The binder covers a patch of a thioredoxin domain-containing protein from Mortierellaceae where two helical stretches lie beside a pair of strand segments. The helices present mostly nonpolar side chains, while the strands and their connecting loop offer backbone groups and positive charges.

The target sequence, which may be one domain of the protein, is: MVRDIKSLTEFQTLIASGRKIVVHFQKSLAEPCLRFVPKFEAFSQDHEGIEFVAVDIELLPEVARGAGIEAIPTVMAYDGKRVVHWHVGGGVDDLQYLIERFD

The starting binder is a nanobody: EVQLVESGGGLVQPGGSLRLSCAASGFTFISYAMAWFRQAPGKEREGVSGISIFLDSTYYADSVKGRFTISSDNAKNTVYLQMNSLRPEDTAVYYCARAKVPLSLSDDIEDYAYWGKGTLVTVSS

The two are predicted to dock like this:
């Protein structure tokens, strides 16, 4: 299941938890994101050990700006506090590659 | 262009203290983790401590925990390393580095791209 991040503090707390996290940076009404969101949700249901979250870059511009997000959709993987991989675009093959970068 | 300028190195007796500074420019300061690495003669460069302002997080190498403190002054774009209880084995060139990727804090040298020229710390009687 994909959790919607609602604040900077929520984002910081999640990253600090030390869990494996996959972040979808999105705009909720943008066509590439609309096509990707169902794929991301379905993918999340098959990977229980990973926290899947969404950040709407219009609702949380400070998080997007801090991360240097220049295009959407963008997906980033955190293992602990470290970004282990990221990509632009909404492909399931890219998601599979990304989660394989976890230890 | 990214620039990192270390200062504050010098000669100090065992048990003494020094404070290193790293003045940073050319990037959004709060977005990128900053770290101190050190290299002793004949040894590989190793991580000492790092800080991410955005993530509100720090790390320390086991060899320096309790003796060294990393901090920042965000108004001055400067990272500090307060080094207390110095030992001869702390003798090294200390380098300031900036992470490759924003919003990522790591102790791995391969995650750092931009480096200062270093400042020498000598701990000797």

Residues are numbered sequentially along each chain, not by an antibody scheme. Nothing here is measured: the structures and effects on binding are a prediction model's estimates, presumably sensible ones. Each candidate makes one or more swaps in the incumbent, the best design so far.

The first candidate changes serine 57 to asparagine in the binder's CDR2 loop, where the serine rests against the target's Lys81. Predicted binding is essentially unchanged, and the starting design stays. Asn57 keeps the contact and adds a hydrogen bond to the lysine, which may gain little over hydrogen bonding to water.

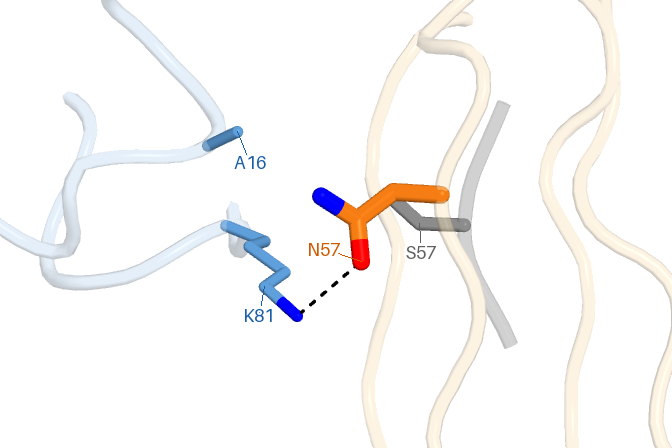
Serine 57 (old side chain, gray) to asparagine (new side chain, orange), with target residues Ala16 and Lys81 in blue. Here and below, any dashes link polar atoms that lie close in one sampled model; the discussion ignores those that don't recur across predictions.

Also in CDR2, swapping phenylalanine 54 to methionine replaces a ring that touches the target's helical residues Leu8, Glu62 and Val63. This is predicted to boost binding greatly, and the candidate becomes the incumbent. Met54 retains a backbone hydrogen bond to target Gln12 but loses the ring's packing, while neighboring Leu55 reaches target Phe11. These contacts do not readily explain so large a gain, though a flexible chain may ease crowding.

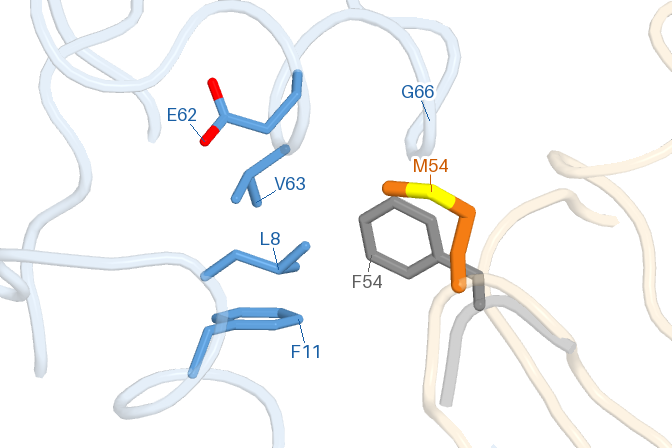
Phenylalanine 54 to methionine, beside target Leu8, Phe11, Glu62 and Val63.

The next candidate combines serine 31 to threonine in CDR1 with serine 57 to histidine. The serines touch target Gly66 and Lys81, respectively. Predicted binding diminishes sharply, so neither swap is kept. The binder can no longer be placed reliably; added bulk could be responsible at either position.

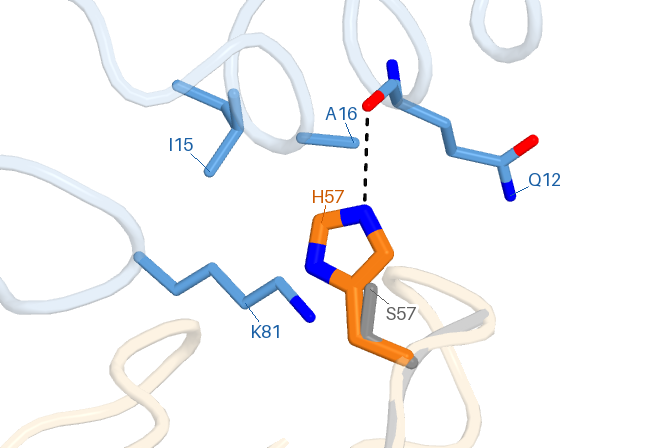
Serine 57 to histidine, with target Gln12, Ile15, Ala16 and Lys81.

In CDR3, proline 102 to tryptophan comes with aspartate 111 to isoleucine. The proline lies against target Ala67, and the aspartate forms a salt bridge with target Arg82. The pair is predicted to diminish binding severely and is dropped. No dependable pose emerges, and either a large ring replacing the rigid proline or the loss of charge could be the cause.

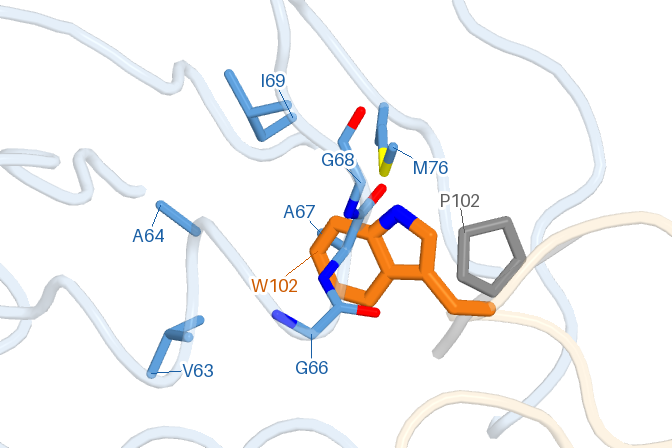
Proline 102 to tryptophan, overlaid on the incumbent's pose near target Gly66, Ala67 and Gly68.

Changing serine 106 to glycine removes a small CDR3 side chain that leans on target Arg82. Modelled binding holds about level, leaving the incumbent in place. Gly106 only grazes the arginine, and the binder's Asp108 loses its salt bridge to it, which suggests that neither contact is essential.

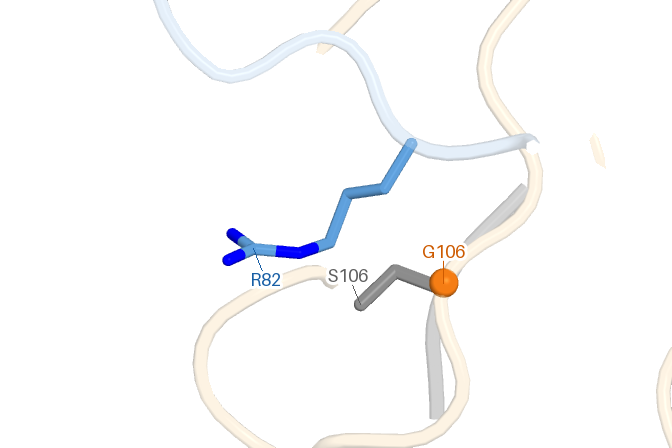
Serine 106 to glycine, next to target Arg82.

Another candidate pairs leucine 55 to phenylalanine with leucine 103 to isoleucine. Leu55 touches target Phe11 and Ile15. Leu103, in CDR3, sits against target Phe11, Gly66 and Ala67, and its backbone hydrogen bonds to target Tyr78. Together the swaps are predicted to diminish binding greatly, and the incumbent stands. The pose is uncertain, but since both leucines meet at Phe11, there may be little room for a ring or for branching close to the backbone.

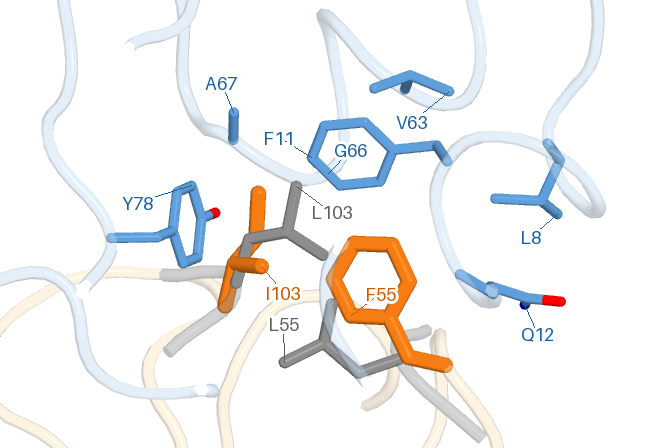
Leucine 55 to phenylalanine and leucine 103 to isoleucine, overlaid on the incumbent's pose near target Phe11, Gly66, Ala67 and Tyr78.

Threonine 58 to serine in CDR2 is then tried with serine 104 to tyrosine in CDR3. Thr58 scarcely reaches target Lys81, whereas Ser104 contacts target Val83 and hydrogen bonds to its backbone. Binding is expected to diminish steeply, and both swaps are discarded. The model finds no convincing arrangement. Position 104 has more to lose, although this pair cannot separate the effects.

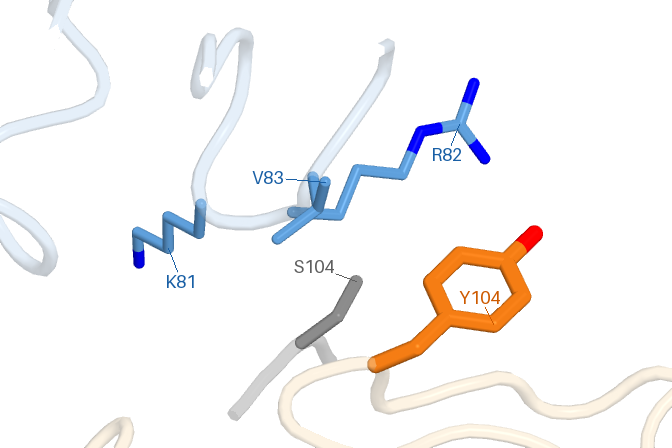
Serine 104 to tyrosine, with target Lys81, Arg82 and Val83.

A single swap, leucine 103 to phenylalanine, puts a ring where the leucine meets target Phe11, Gly66 and Ala67. It is predicted to diminish binding drastically and is not retained. Without a trustworthy pose, a plausible inference is that the ring is too large for the space.

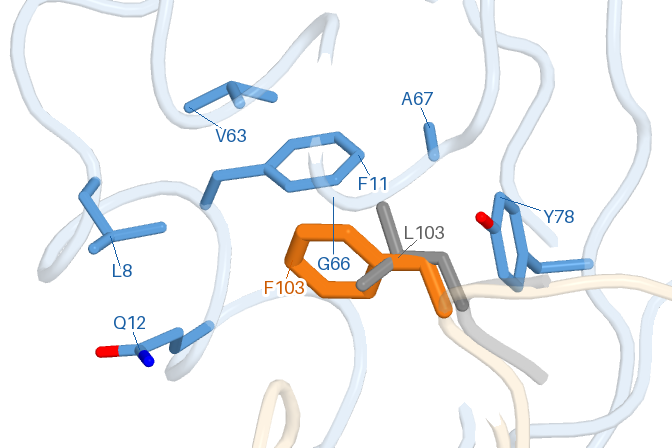
Leucine 103 to phenylalanine, among target Phe11, Gly66, Ala67 and Tyr78.

Swapping leucine 103 to glycine removes the side chain from those same neighbors. This is predicted to boost binding, giving a new incumbent. Gly103 keeps the hydrogen bond to target Tyr78 and gains one, backbone to backbone, with target Gly66. Binder Met54 now touches target Phe11 and Val63, and binder Ser31 bonds to the backbone of target Arg65, although Leu55 loses contact with Phe11. Glycine probably lets the loop approach more closely while freeing room for residue 54.

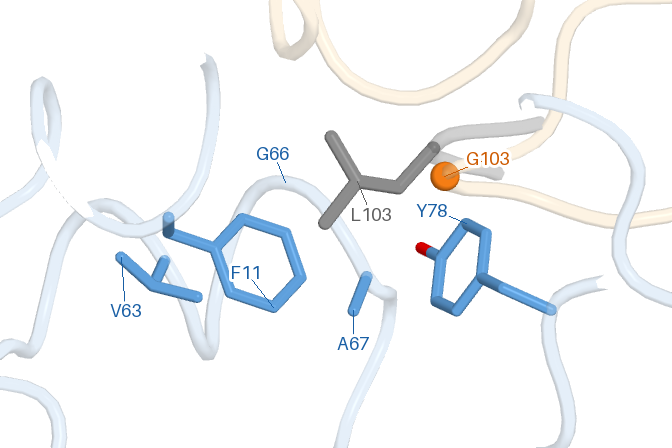
Leucine 103 to glycine, among target Phe11, Val63, Gly66, Ala67 and Tyr78.

With serine 106 to glutamine, the side chain resting on target Arg82 grows longer. Predicted binding diminishes, so serine stays. Gln106 still lies against the arginine, and the contacts leave the loss unexplained.

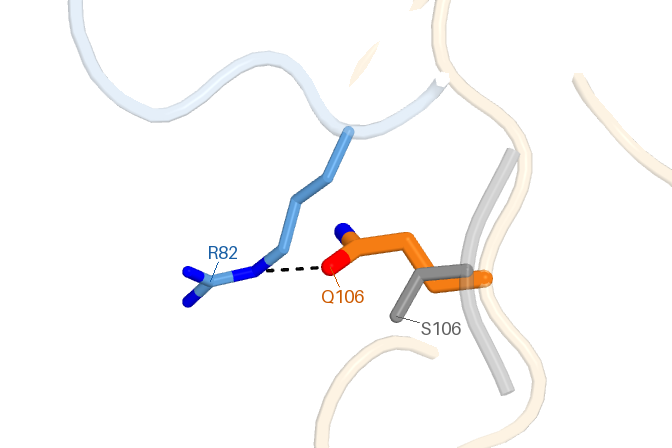
Serine 106 to glutamine, next to target Arg82.

The following candidate joins leucine 55 to valine with leucine 105 to threonine. Leu55 touches target Ile15, while Leu105 in CDR3 lies along target Lys81, their backbones hydrogen bonded. The combination is predicted to diminish binding greatly and is set aside. Its placement is unresolved; the shorter, beta-branched side chains may fail to cover the nonpolar surface at either site.

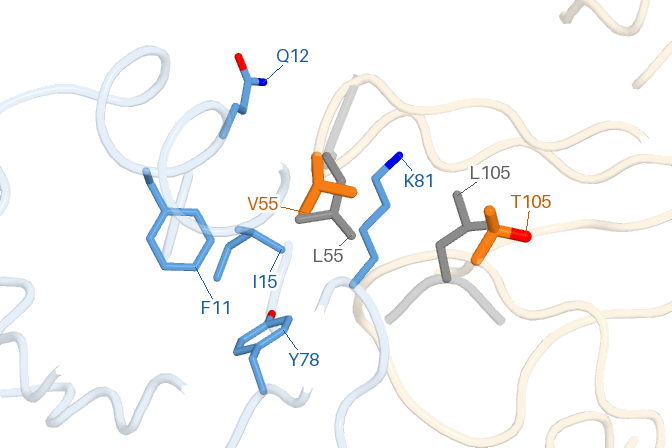
Leucine 55 to valine and leucine 105 to threonine, overlaid on the incumbent's pose near target Ile15, Tyr78 and Lys81.

In CDR2, methionine 54 to phenylalanine accompanies aspartate 56 to asparagine. Met54 at this stage contacts target Phe11, Val63, Gly66 and Ala67, and Asp56 just brushes target Gln12. The swaps are predicted to boost binding, and both enter the incumbent. Phe54 keeps the methionine's contacts, including the backbone bond to Gln12, and adds target Leu8, while Asn56 remains peripheral. The ring may fit better now that Leu103 is gone, though removing the charge at position 56 could also contribute.

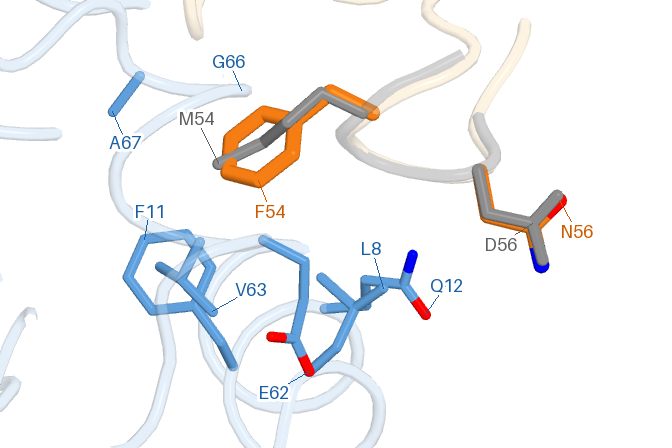
Methionine 54 to phenylalanine and aspartate 56 to asparagine, with target Leu8, Phe11, Gln12 and Val63.

Changing glycine 103 to phenylalanine adds a side chain where the binder's backbone bonds to target Gly66 and Tyr78. Computed binding diminishes sharply, and glycine remains. As with the earlier phenylalanine here, no reliable pose is found, consistent with a shortage of space.

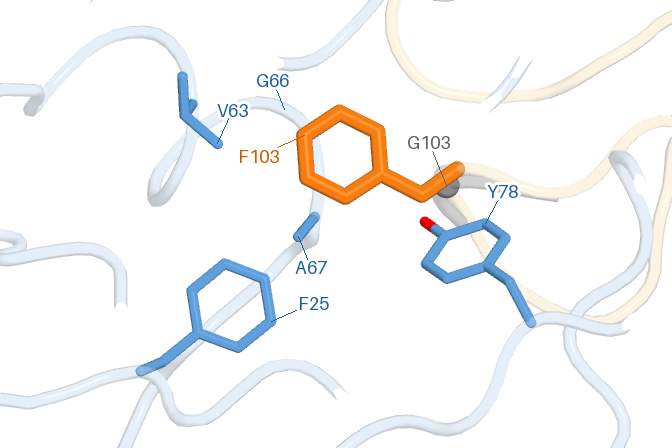
Glycine 103 to phenylalanine, near target Phe25, Gly66, Ala67 and Tyr78.

Serine 104 to tyrosine is now tried alone, replacing the hydroxyl that bonds to the backbone of target Val83. By itself it is predicted to diminish binding severely, and the incumbent is unchanged. The complex cannot be modelled with confidence, but tyrosine's hydroxyl probably extends too far to make the serine's bond.

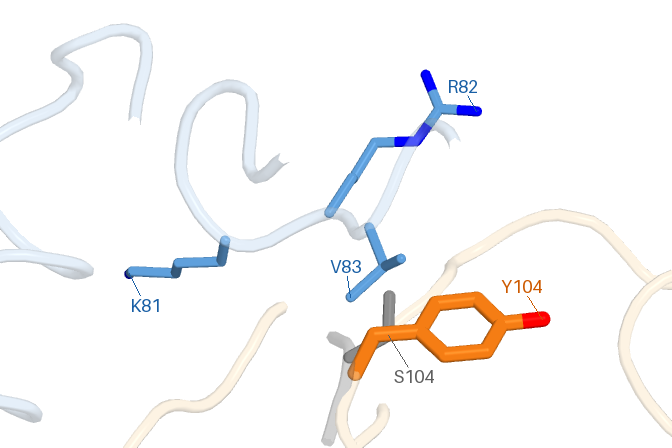
Serine 104 to tyrosine, beside target Lys81, Arg82 and Val83.

Leucine 55 to threonine and aspartate 111 to glutamine together alter the contact with target Ile15 and the salt bridge to target Arg82. Predicted binding is greatly diminished, so neither is carried forward. Both new residues still touch their partners, but the salt bridge disappears, as does the bond between binder Gly103 and target Gly66. New contacts from binder Asn56 to target Gln12 and from the backbone of binder Thr58 to target Lys81 apparently do not compensate. Lost charge and reduced nonpolar surface could each matter.

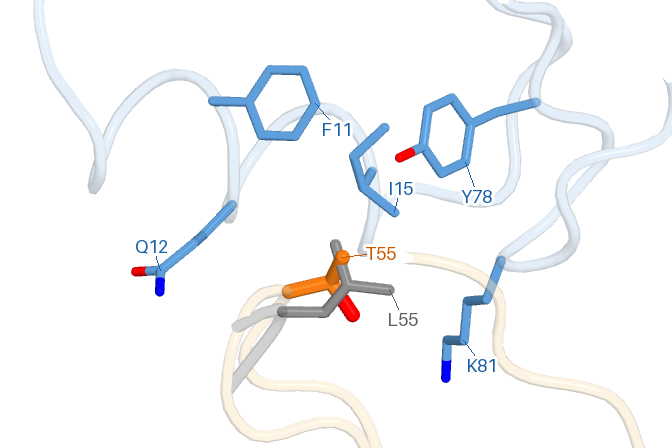
Leucine 55 to threonine, with target Phe11, Gln12, Ile15 and Lys81.

A further CDR2 candidate couples isoleucine 53 to lysine with phenylalanine 54 to asparagine. Ile53 hardly contacts target Gln12, whereas Phe54 nestles among target Leu8, Phe11, Val63, Gly66 and Ala67. The pair is predicted to diminish binding steeply and is rejected. Lys53 stays marginal. Asn54 keeps the backbone bond to Gln12 and hydrogen bonds to the backbone of Gly66, but packs against that glycine alone, which binder Ser31 no longer touches. A polar amide in a nonpolar hollow is the likelier cause, though the lysine cannot be excluded.

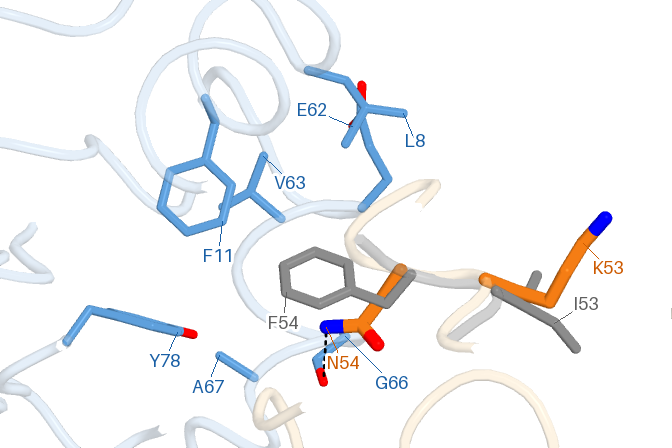
Isoleucine 53 to lysine and phenylalanine 54 to asparagine, with target Leu8, Phe11, Val63 and Gly66.

The best design overall differs from the start by aspartate 56 to asparagine and leucine 103 to glycine, position 54 having returned to phenylalanine. Its interface is modelled confidently, and it is predicted to bind far better than the starting nanobody.

Its sequence is: EVQLVESGGGLVQPGGSLRLSCAASGFTFISYAMAWFRQAPGKEREGVSGISIFLNSTYYADSVKGRFTISSDNAKNTVYLQMNSLRPEDTAVYYCARAKVPGSLSDDIEDYAYWGKGTLVTVSS

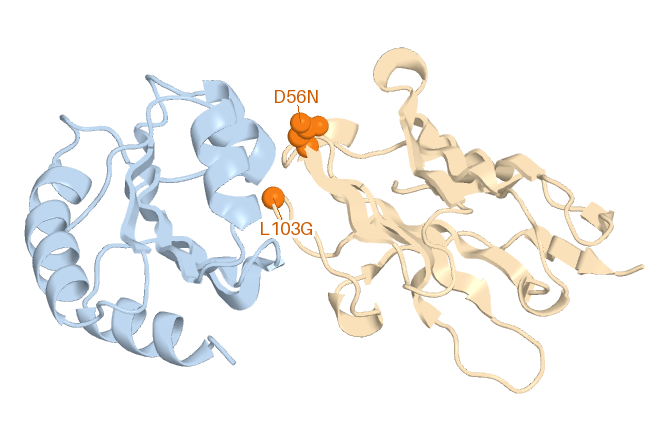
The final complex, with the target in pale blue, the binder in pale orange and the changed residues Asn56 and Gly103 as orange spheres.

Against this target, the predictions favor a binder that covers the helices with nonpolar CDR2 side chains and lays CDR3 close enough for backbone hydrogen bonds. They favor a large hydrophobic residue at binder position 54 together with glycine at 103, and the two seem to share space: methionine is preferred at 54 beside Leu103, while phenylalanine does well beside Gly103. Along the target's Lys81 to Val83, the favored design uses a small hydroxyl at 104, leucine at 105, a small residue at 106 and a negative charge at 111. The case for keeping binder Ser31, Leu55, Pro102, Leu105 and Asp111 rests on paired swaps and is therefore less certain. The changes to avoid, by these predictions, are aromatic rings at 103 or 104, a longer side chain such as glutamine at 106 and, probably, polar or shortened side chains at 54 and 55.